A methionine sits in the middle of this site, and several side chains of the starting binder crowd around it. It belongs to a DUF1232 domain-containing protein from Bacteria, and the binder facing it is a helical minibinder. Every structure, contact and change in affinity described here is computed, and none has been tested in the laboratory, so whether any design really binds is unknown.

The target sequence: MFMIFGFKRRKHPLPKFPPAIAPMFRQLCEALPEENIDEYKKEVEAALAAVREEAANNDRINLPLAEKLAERCMHLLSIYPELSEDKRALAIGAIRYFVVEEDPMSESKFAAGFDDDVKVMNHVLEELGLEDQYIELY
The starting binder: NLLKKIAKYIKEIKKLIREAKKATKGNKAYREYAKRFIKNFREAKREYLRKIKKYEEAGDYAKLREAERTLLWFAYVFIKLFKRLIREARKQ

Folding the sequences together gives this model.
Amino acid sequence: MFMIFGFKRRKHPLPKFPPAIAPMFRQLCEALPEENIDEYKKEVEAALAAVREEAANNDRINLPLAEKLAERCMHLLSIYPELSEDKRALAIGAIRYFVVEEDPMSESKFAAGFDDDVKVMNHVLEELGLEDQYIELY
Amino acid sequence: NLLKKIAKYIKEIKKLIREAKKATKGNKAYREYAKRFIKNFREAKREYLRKIKKYEEAGDYAKLREAERTLLWFAYVFIKLFKRLIREARKQ
């Protein structure tokens, strides 16, 4: 039986899914009846462009990590039509988490980094059987 | 001030709820999503406002700040979810 947050047996330990975001990640996983893949691609590109612009003024921004996250979002979008309904929900959740830029701490979102985004993405990649695409945290 | 931002976002969500009900009228699938989003937002709002009151009364300012930040984040995410729901419902 598949459950959203890691009931599958794992060959290697994953970083713990951030418990503070789990209820909201469930909401992000509510895929609409028809999702516009091209619109999501543009949103991912826009999110990465915003990170690049901020990185020009803030050397604490982990741009390489954001680029890896964006690349994984694009991969999920490329295979989206082939995914089962429950796996589509997870993919959308990870993509939405990446493109939603508001952080309650606002000034620290970019400085706090993308660690939570990576934890969410890696969890989704594991659930989809894509462990070879895991993003390593430094 | 986090509480001021929270109030601003909740006010925006109230507007978006009205728009979502209108945009999903006559579309059973999208109306069901709107009802679920509204229910989930109200439950999250109730829970975190209760936590904020609890920690404020206890003087636990670290947990108070964390609860305020979490509610602000939930509100922002719901704004994005409602806007997407409305946009997609209008395409139908």
């Amino acid at each position: 039986m598949f459950m959203i947050f890691g009931f599958k047996r794992r060959k290697h330990p994953l970083p713990k899914f951030p418990p503070a975001i789990a209820p909201m990640f469930r909401q992000l996983c509510e895929a609409l009846p028809e999702e516009n893949i091209d619109e999501y691609k543009k949103e991912v590109e826009a999110a990465l462009a915003a990170v690049r612009e901020e990185a020009a003024n803030n050397d604490r921004i982990n741009l390489p990590l954001a680029e890896k996250l964006a690349e994984r979002c694009m991969h999920l979008l490329s295979i989206y039509p082939e995914l089962s309904e429950d796996k589509r929900a997870l993919a959308i959740g990870a993509i939405r988490y990446f493109v939603v830029e508001e952080d309650p701490m606002s000034e620290s979102k970019f400085a706090a980094g993308f660690d939570d985004d990576v934890k969410v993405m890696n969890h989704v990649l594991e659930e989809l059987g894509l462990e070879d695409q895991y993003i390593e945290l430094y | 001030n986090l509480l001021k931002k929270i109030a601003k976002y909740i006010k925006e969500i109230k507007k978006l709820i009205r728009e979502a009900k209108k945009a999903t009228k006559g579309n059973k699938a999208y109306r069901e999503y709107a009802k679920r989003f509204i229910k989930n937002f109200r439950e999250a709002k109730r829970e975190y406002l209760r936590k904020i009151k609890k920690y404020e009364e206890a003087g636990d300012y670290a947990k108070l700040r964390e609860a305020e930040r979490t509610l602000l984040w939930f509100a922002y995410v719901f704004i994005k979810l409602f806007k997407r729901l409305i946009r997609e419902a209008r395409k139908q």

The methionine is target residue M24. On the binder, W73, F74, V77 and F78 of helix 3 lie against it. Further along that helix, the target turns acidic: binder R84 pairs with E43, while binder R87 and K91 pair with E39. One basic target residue, R96, sits among these acids. Helix 2 of the binder covers a target loop, where Y30 and Y33 meet P33 and R36 pairs with E30. The starting design is the first baseline. Each candidate changes the current baseline, and replaces it only if it is predicted to do better.

## Candidate 1: R84W

R84, on binder helix 3, rests on target L32 and Y40 and forms a salt bridge with E43, although R96 nearby carries the same charge as the arginine. The change puts a large, neutral aromatic ring there.

The candidate scores far below the baseline, which stays in place. The model does not settle on a position for W84. A likely reason is that tryptophan cannot replace the positive charge facing E43.

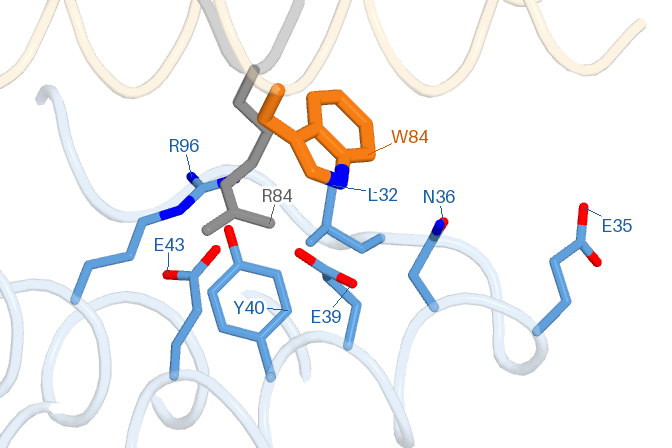
R84W, with the old side chain in gray, the new one in orange and target residues, including L32, Y40, E43 and R96, in blue. In every panel, a dashed line is a polar contact in that particular model; the text follows the consensus of the predictions, so the two can differ.

## Candidate 2: R84A

The same arginine is now cut back to alanine, which is small and uncharged. At stake are the same contacts with L32 and Y40 and the salt bridge with E43.

This change is predicted to weaken binding, and the baseline stays. A84 only grazes L32. Elsewhere, binder R69 gains a salt bridge with target E107, but that does not make up the loss. Alanine probably lacks both the reach and the charge this spot calls for.

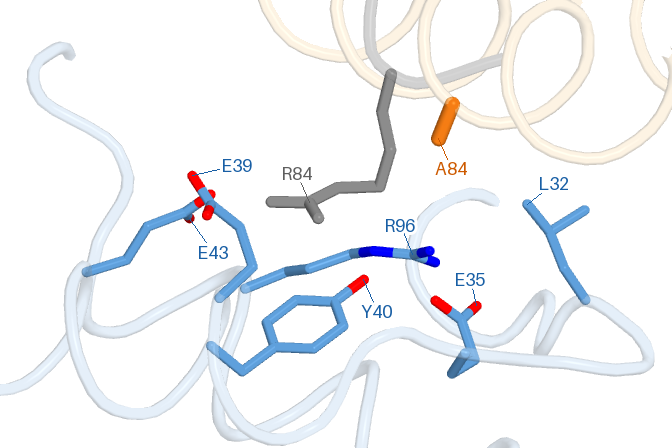
R84A beside target residues L32, E35, E39, Y40, E43 and R96.

## Candidate 3: E88L

E88 sits one helical turn beyond R84. It rests on target L32 and lies near E39, a residue of the same negative charge. Leucine removes the charge and offers a greasy side chain instead.

Predicted affinity is lower, so the baseline is kept. L88 still rests on L32, and binder F37 and W73 gain contacts with L32 and V100. The contacts do not explain the drop.

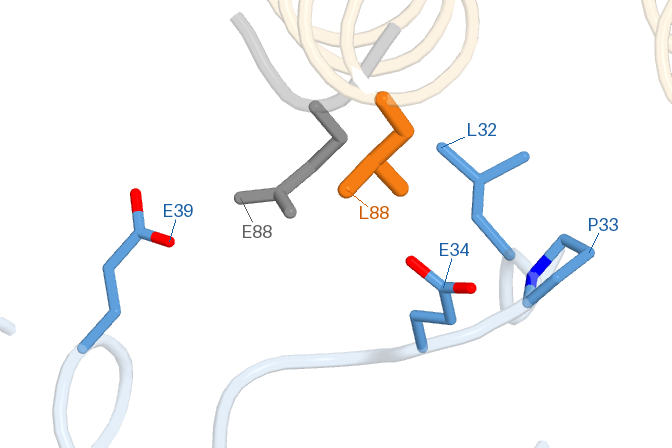
E88L beside target residues L32, P33, E34 and E39.

## Candidate 4: V77P and L81I

Two changes fall in the middle of helix 3. V77 lies against target M24 and L28, and L81 against Q27 and R96. Proline replaces the first, isoleucine the second.

The pair is expected to reduce affinity, and the baseline does not move. Neither new side chain takes a position the model trusts. Proline fits poorly inside a helix, which may be part of the trouble, but the two changes cannot be separated.

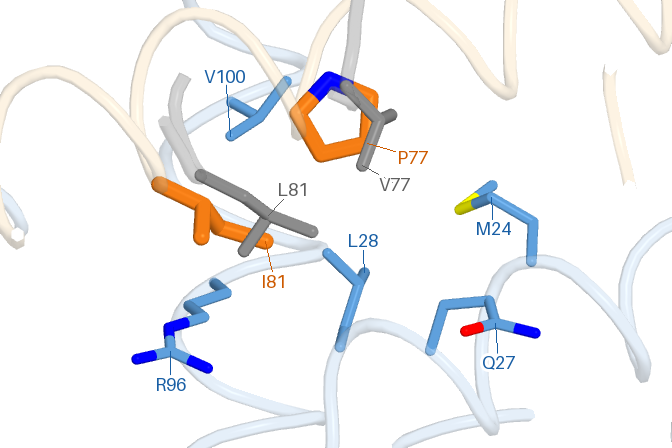
V77P and L81I beside target residues M24, Q27, L28, R96 and V100.

## Candidate 5: E88P and K91N

Near the end of helix 3, E88 touches target L32 and K91 forms a salt bridge with E39. Here proline replaces the glutamate and neutral asparagine replaces the lysine.

Predicted affinity is about the same, so the baseline carries on. Neither new residue keeps a lasting contact with the target, and the binder shifts in its seat. Y33 now hydrogen-bonds with Q27 instead of the backbone of A31. New contacts on helix 2 may offset those lost on helix 3.

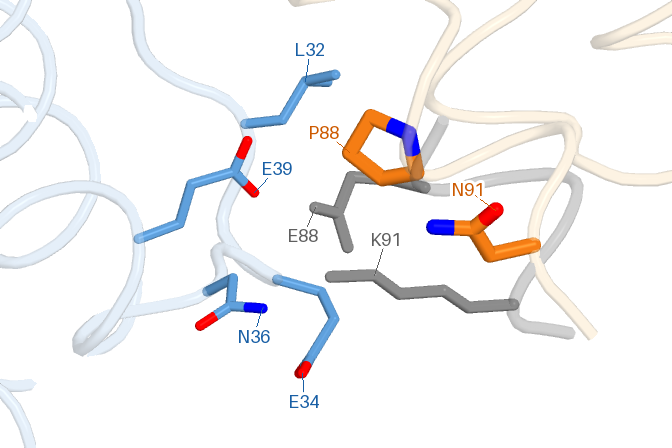
E88P and K91N beside target residues L32, E34, N36 and E39.

## Candidate 6: V77T and F78I

V77 touches target M24 and L28, while its neighbor F78 touches M24 and Q27. Threonine is close to valine in size but more polar; isoleucine is greasy but has no aromatic ring.

Together they score below the baseline, which remains. T77 keeps both of its partners, whereas I78 keeps Q27 and loses M24. The loss of the ring may matter, though this pairing cannot prove it.

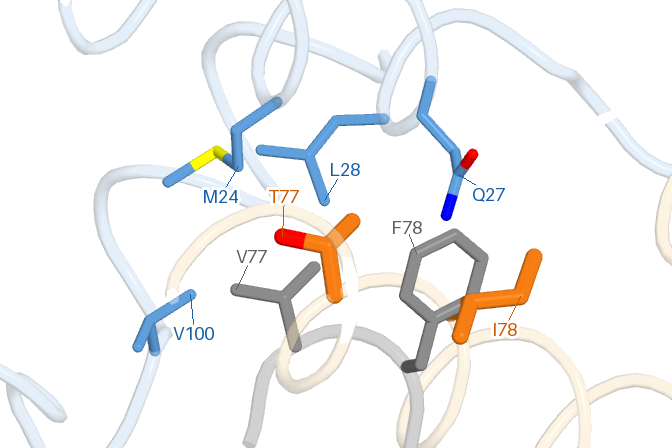
V77T and F78I beside target residues M24, Q27, L28 and V100.

## Candidate 7: R69L

R69 lies toward the start of helix 3, where it makes only slight contact with target M105. Leucine gives up the charge for a greasy side chain.

No real difference in affinity is predicted, and the baseline holds. L69 now rests more firmly on M105, as two greasy side chains readily do. That contact appears to add little by itself.

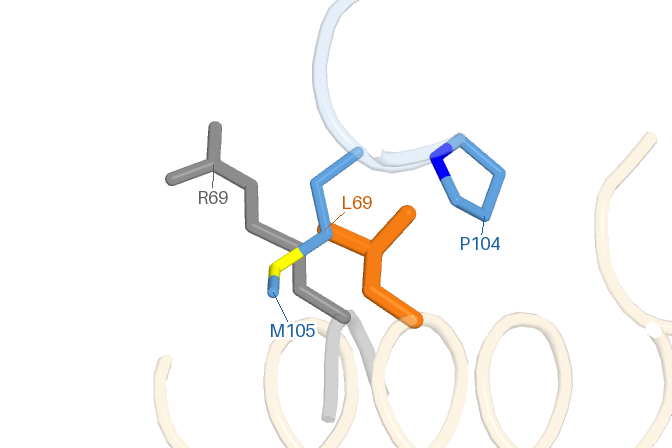
R69L beside target residues P104 and M105.

## Candidate 8: Y30V and F37G

Both changes are on helix 2. Y30 lies against target P33 and F37 against E30. Valine is a smaller greasy residue, and glycine has no side chain at all.

The candidate is predicted to bind more weakly, leaving the baseline as it was. V30 still meets P33, while the backbone of G37 hydrogen-bonds with Q27. The binder also shifts, and W73 loses M24. Glycine tends to loosen helices, a possible cause, but the effects of the two changes stay entangled.

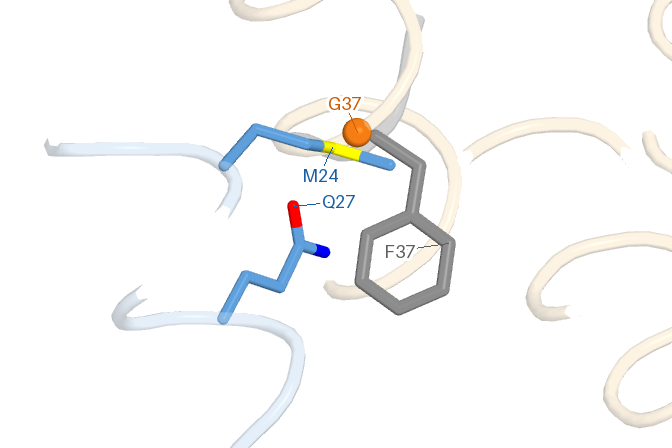
F37G beside target residues M24 and Q27, with the old binder laid onto the new pose.

## Candidate 9: K80Y

K80 is on helix 3, between V77 and R84, and has no lasting contact with the target. Tyrosine brings an aromatic ring and a hydroxyl group.

Predicted affinity increases, and this candidate becomes the baseline. Y80 hydrogen-bonds with E43 and lies against E43, R96, V99 and V100. The likely reason is that tyrosine can serve greasy and polar neighbors at once.

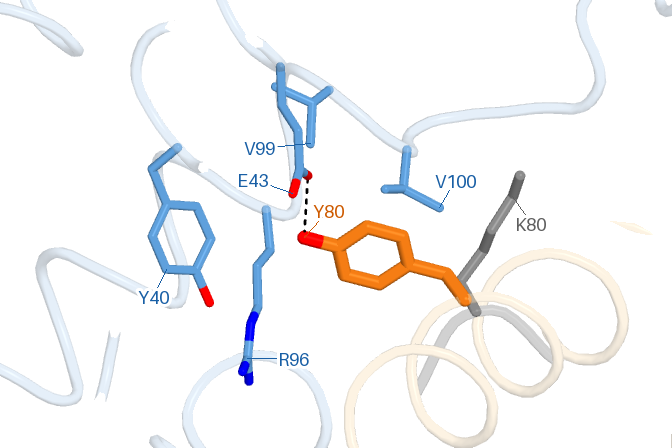
K80Y beside target residues Y40, E43, R96, V99 and V100.

## Candidate 10: K91Q

With Y80 in place, K91 still forms its salt bridge with target E39. Glutamine keeps a polar side chain but loses the charge.

Predicted affinity hardly changes, and the baseline stays. Q91 makes only slight contact with N36 and E39, and Y33 no longer touches E30. The salt bridge at this position seems to contribute little.

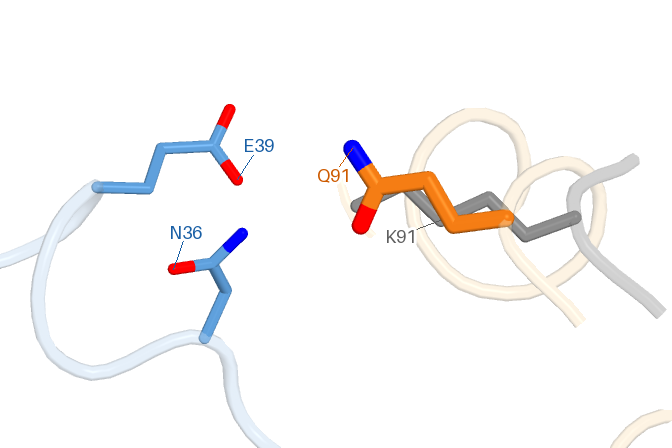
K91Q beside target residues N36 and E39.

## Candidate 11: Y30S and K91L

Y30 now rests on target L32 and P33, and K91 pairs with E39. Serine is small and polar, while leucine is greasy and uncharged.

This combination is expected to reduce affinity, so the baseline is retained. Neither S30 nor L91 keeps a lasting contact with the target, although F37 gains L32. Losing both anchors together is a plausible cause, with no way to say which counts more.

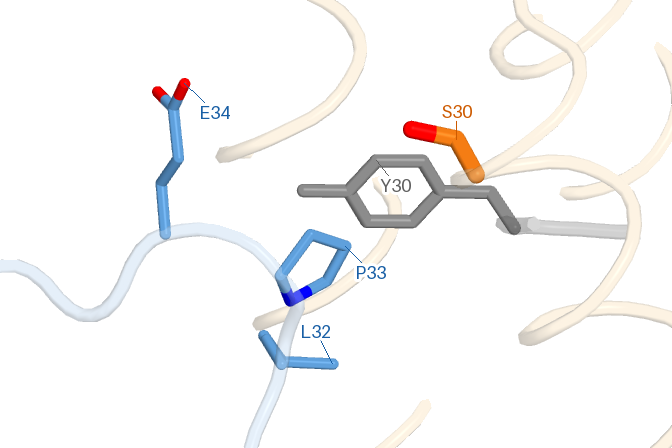
Y30S beside target residues L32, P33 and E34.

## Candidate 12: Y30I

Here Y30 changes alone, from the same position against L32 and P33. Isoleucine is greasy like part of tyrosine, but smaller and without the hydroxyl.

The prediction is roughly level with the baseline, which does not change. I30 has no lasting contact with the target, and Y33 also loses E30 and A31. The contacts of Y30 thus look less important than they first appear, at least when a greasy residue replaces it.

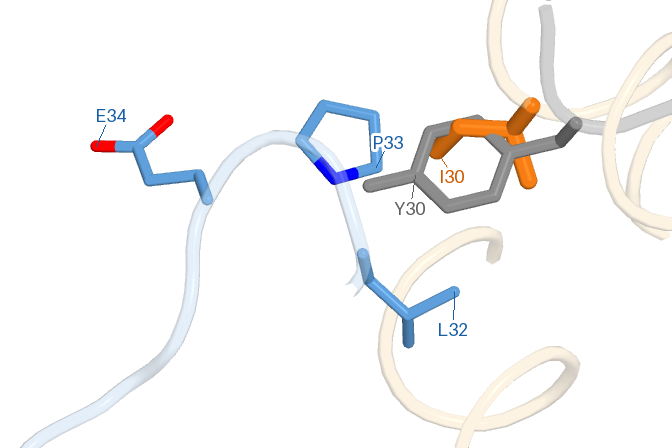
Y30I beside target residues L32, P33 and E34.

## Candidate 13: R36L and E88K

R36, on helix 2, forms a salt bridge with target E30. E88, on helix 3, touches L32 and sits near E39. Leucine removes the first charge, and lysine reverses the second.

Predicted affinity falls by a wide margin, and the baseline stands. L36 has no lasting contact with the target. K88 hydrogen-bonds with the backbone of E34, but L81 loses R96. The broken R36 to E30 pair is a likely contributor, not a proven one.

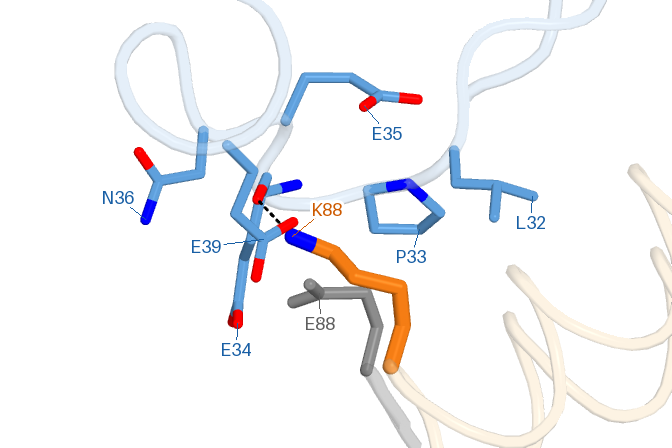
E88K beside target residues L32, P33, E34, E35, N36 and E39.

## Candidate 14: R84Y

In the current baseline, R84 touches L32 and Y40, forms salt bridges with E35, E39 and E43, and hydrogen-bonds with Y40. Tyrosine can still lie flat on neighbors and hydrogen-bond, but it is not positively charged.

The candidate scores below the baseline and is not carried forward. Y84 keeps L32 and Y40 and hydrogen-bonds with E35 and Y40. What it cannot restore is the salt bridging, which is probably why it falls short.

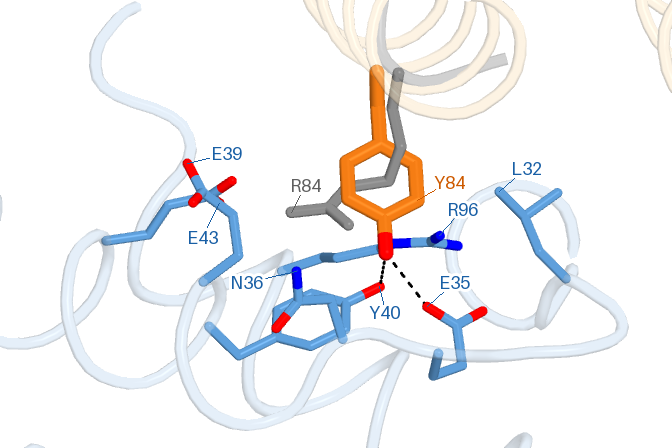
R84Y beside target residues L32, E35, N36, E39, Y40, E43 and R96.

## Candidate 15: Y33R and R69I

Y33, on helix 2, spans target residues E30 to P33 and hydrogen-bonds with the backbone of A31. R69, on helix 3, only brushes E107. Arginine replaces the tyrosine, and isoleucine replaces the arginine.

The pair is predicted to strengthen binding and becomes the baseline. R33 keeps the hydrogen bond to the backbone of A31 and its contact with P33, while I69 has no lasting contact. Nearby, A29 meets P33, and F37 and L85 meet L32. These small gains may help, but the contacts do not fully explain the result or divide the credit.

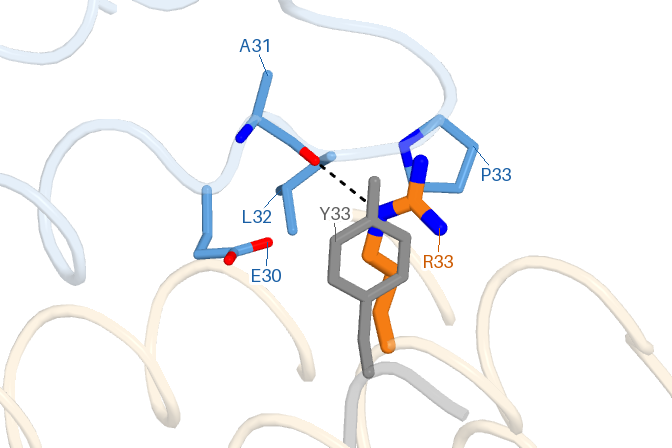
Y33R beside target residues E30, A31, L32 and P33.

## Candidate 16: F74L

F74 sits on helix 3 against target P23, M24 and Q27. Leucine is also greasy, but smaller and not aromatic.

Predicted affinity is higher, and the baseline moves to this candidate. L74 keeps P23 and M24 but gives up Q27. T70 gains P23, while N40 loses Q27 and W73 loses M105. With more contacts lost than gained, the contacts do not explain the improvement.

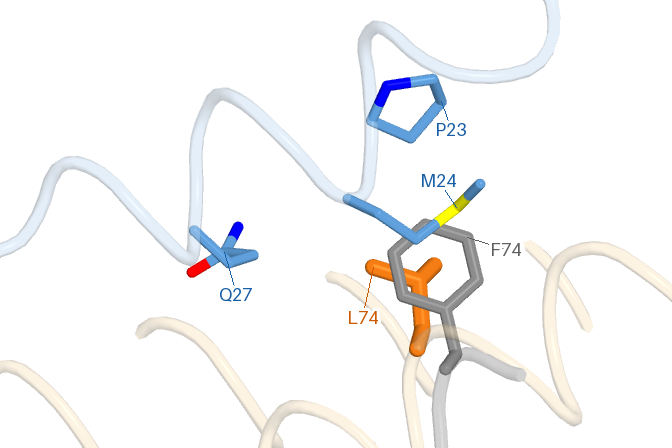
F74L beside target residues P23, M24 and Q27.

## Candidate 17: E88K

E88 rests on target L32 in the current baseline. Lysine reverses its charge, this time with R36 intact.

Predicted affinity is nearly unchanged, and the baseline stays. K88 still touches L32 and adds a salt bridge with E39. However, Y80 loses its hydrogen bond to E43 and L81 loses R96, which may cancel the benefit.

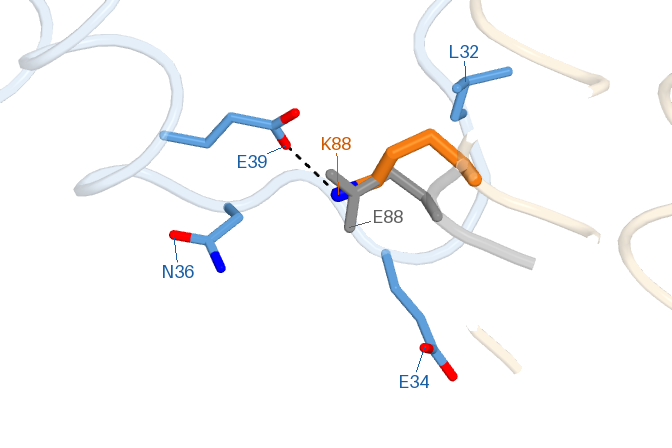
E88K beside target residues L32, E34, N36 and E39.

## Candidate 18: Y80K

This change returns position 80 to lysine. Y80 currently hydrogen-bonds with target E43 and lies against R96 and V100.

The candidate is predicted to bind far more weakly, so the baseline remains. K80 has no lasting contact with the target. R33 gains a salt bridge with E30 but loses the backbone of A31. The likely cause is the loss of the tyrosine's mixed greasy and polar contacts.

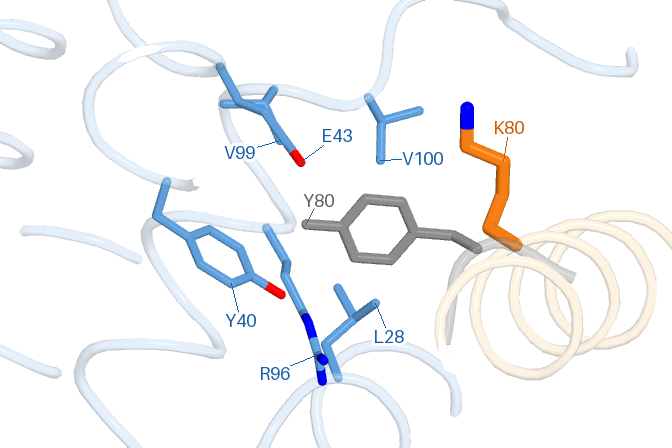
Y80K beside target residues L28, Y40, E43, R96, V99 and V100.

## Candidate 19: F78Q

F78 lies against target Q27. Glutamine swaps the aromatic ring for a polar side chain.

Predicted affinity decreases, and the baseline is unchanged. Q78 does hydrogen-bond with Q27, and L74 gains contact with the same residue. Even so, the polar contact seems a poor substitute for the ring's greasy surface.

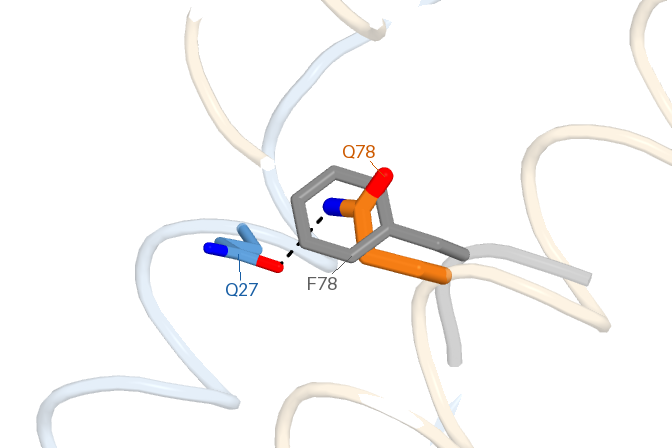
F78Q beside target residue Q27.

## The final design

The overall best is the baseline set by F74L, which also carries K80Y, Y33R and R69I. Its predicted affinity is far higher than that of the starting design.

The final binder: NLLKKIAKYIKEIKKLIREAKKATKGNKAYRERAKRFIKNFREAKREYLRKIKKYEEAGDYAKLREAEITLLWLAYVFIYLFKRLIREARKQ

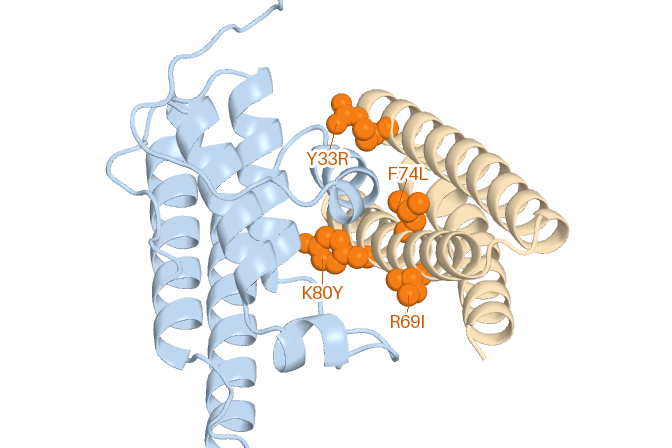
The whole final complex, with the target in pale blue, the binder in pale orange and the side chains that differ from the start as orange spheres.

## What this target wants from a binder

The predictions favor a helix whose character changes along its length. Around target M24, P23 and Q27, it should be greasy. Leucine does better than phenylalanine at position 74, while position 78 favors phenylalanine: glutamine alone lowers predicted affinity, and isoleucine does so alongside V77T. V77 is best left alone, though both of its replacements came with a second change.

Position 80 favors tyrosine, which reaches E43, R96 and V100. This is the best-supported lesson, since adding the tyrosine helps and removing it hurts. Next to it, position 84 favors arginine among E35, E43 and Y40. Tryptophan, alanine and tyrosine all do worse there, so a positive charge appears to matter more than bulk or hydrogen bonding alone.

On helix 2, R36 is worth keeping opposite E30. Its loss came with E88K and a large drop, and E88K later proves nearly neutral by itself, although in a different baseline. Arginine at position 33 is favored only as part of a pair with R69I. Position 30 tolerates isoleucine.

The edges are more forgiving. K91 can become glutamine at little predicted cost, and E88 can become lysine, but leucine at 88 is unfavorable. The main things to avoid are an uncharged residue at 84, a lysine at 80 and a polar replacement for F78.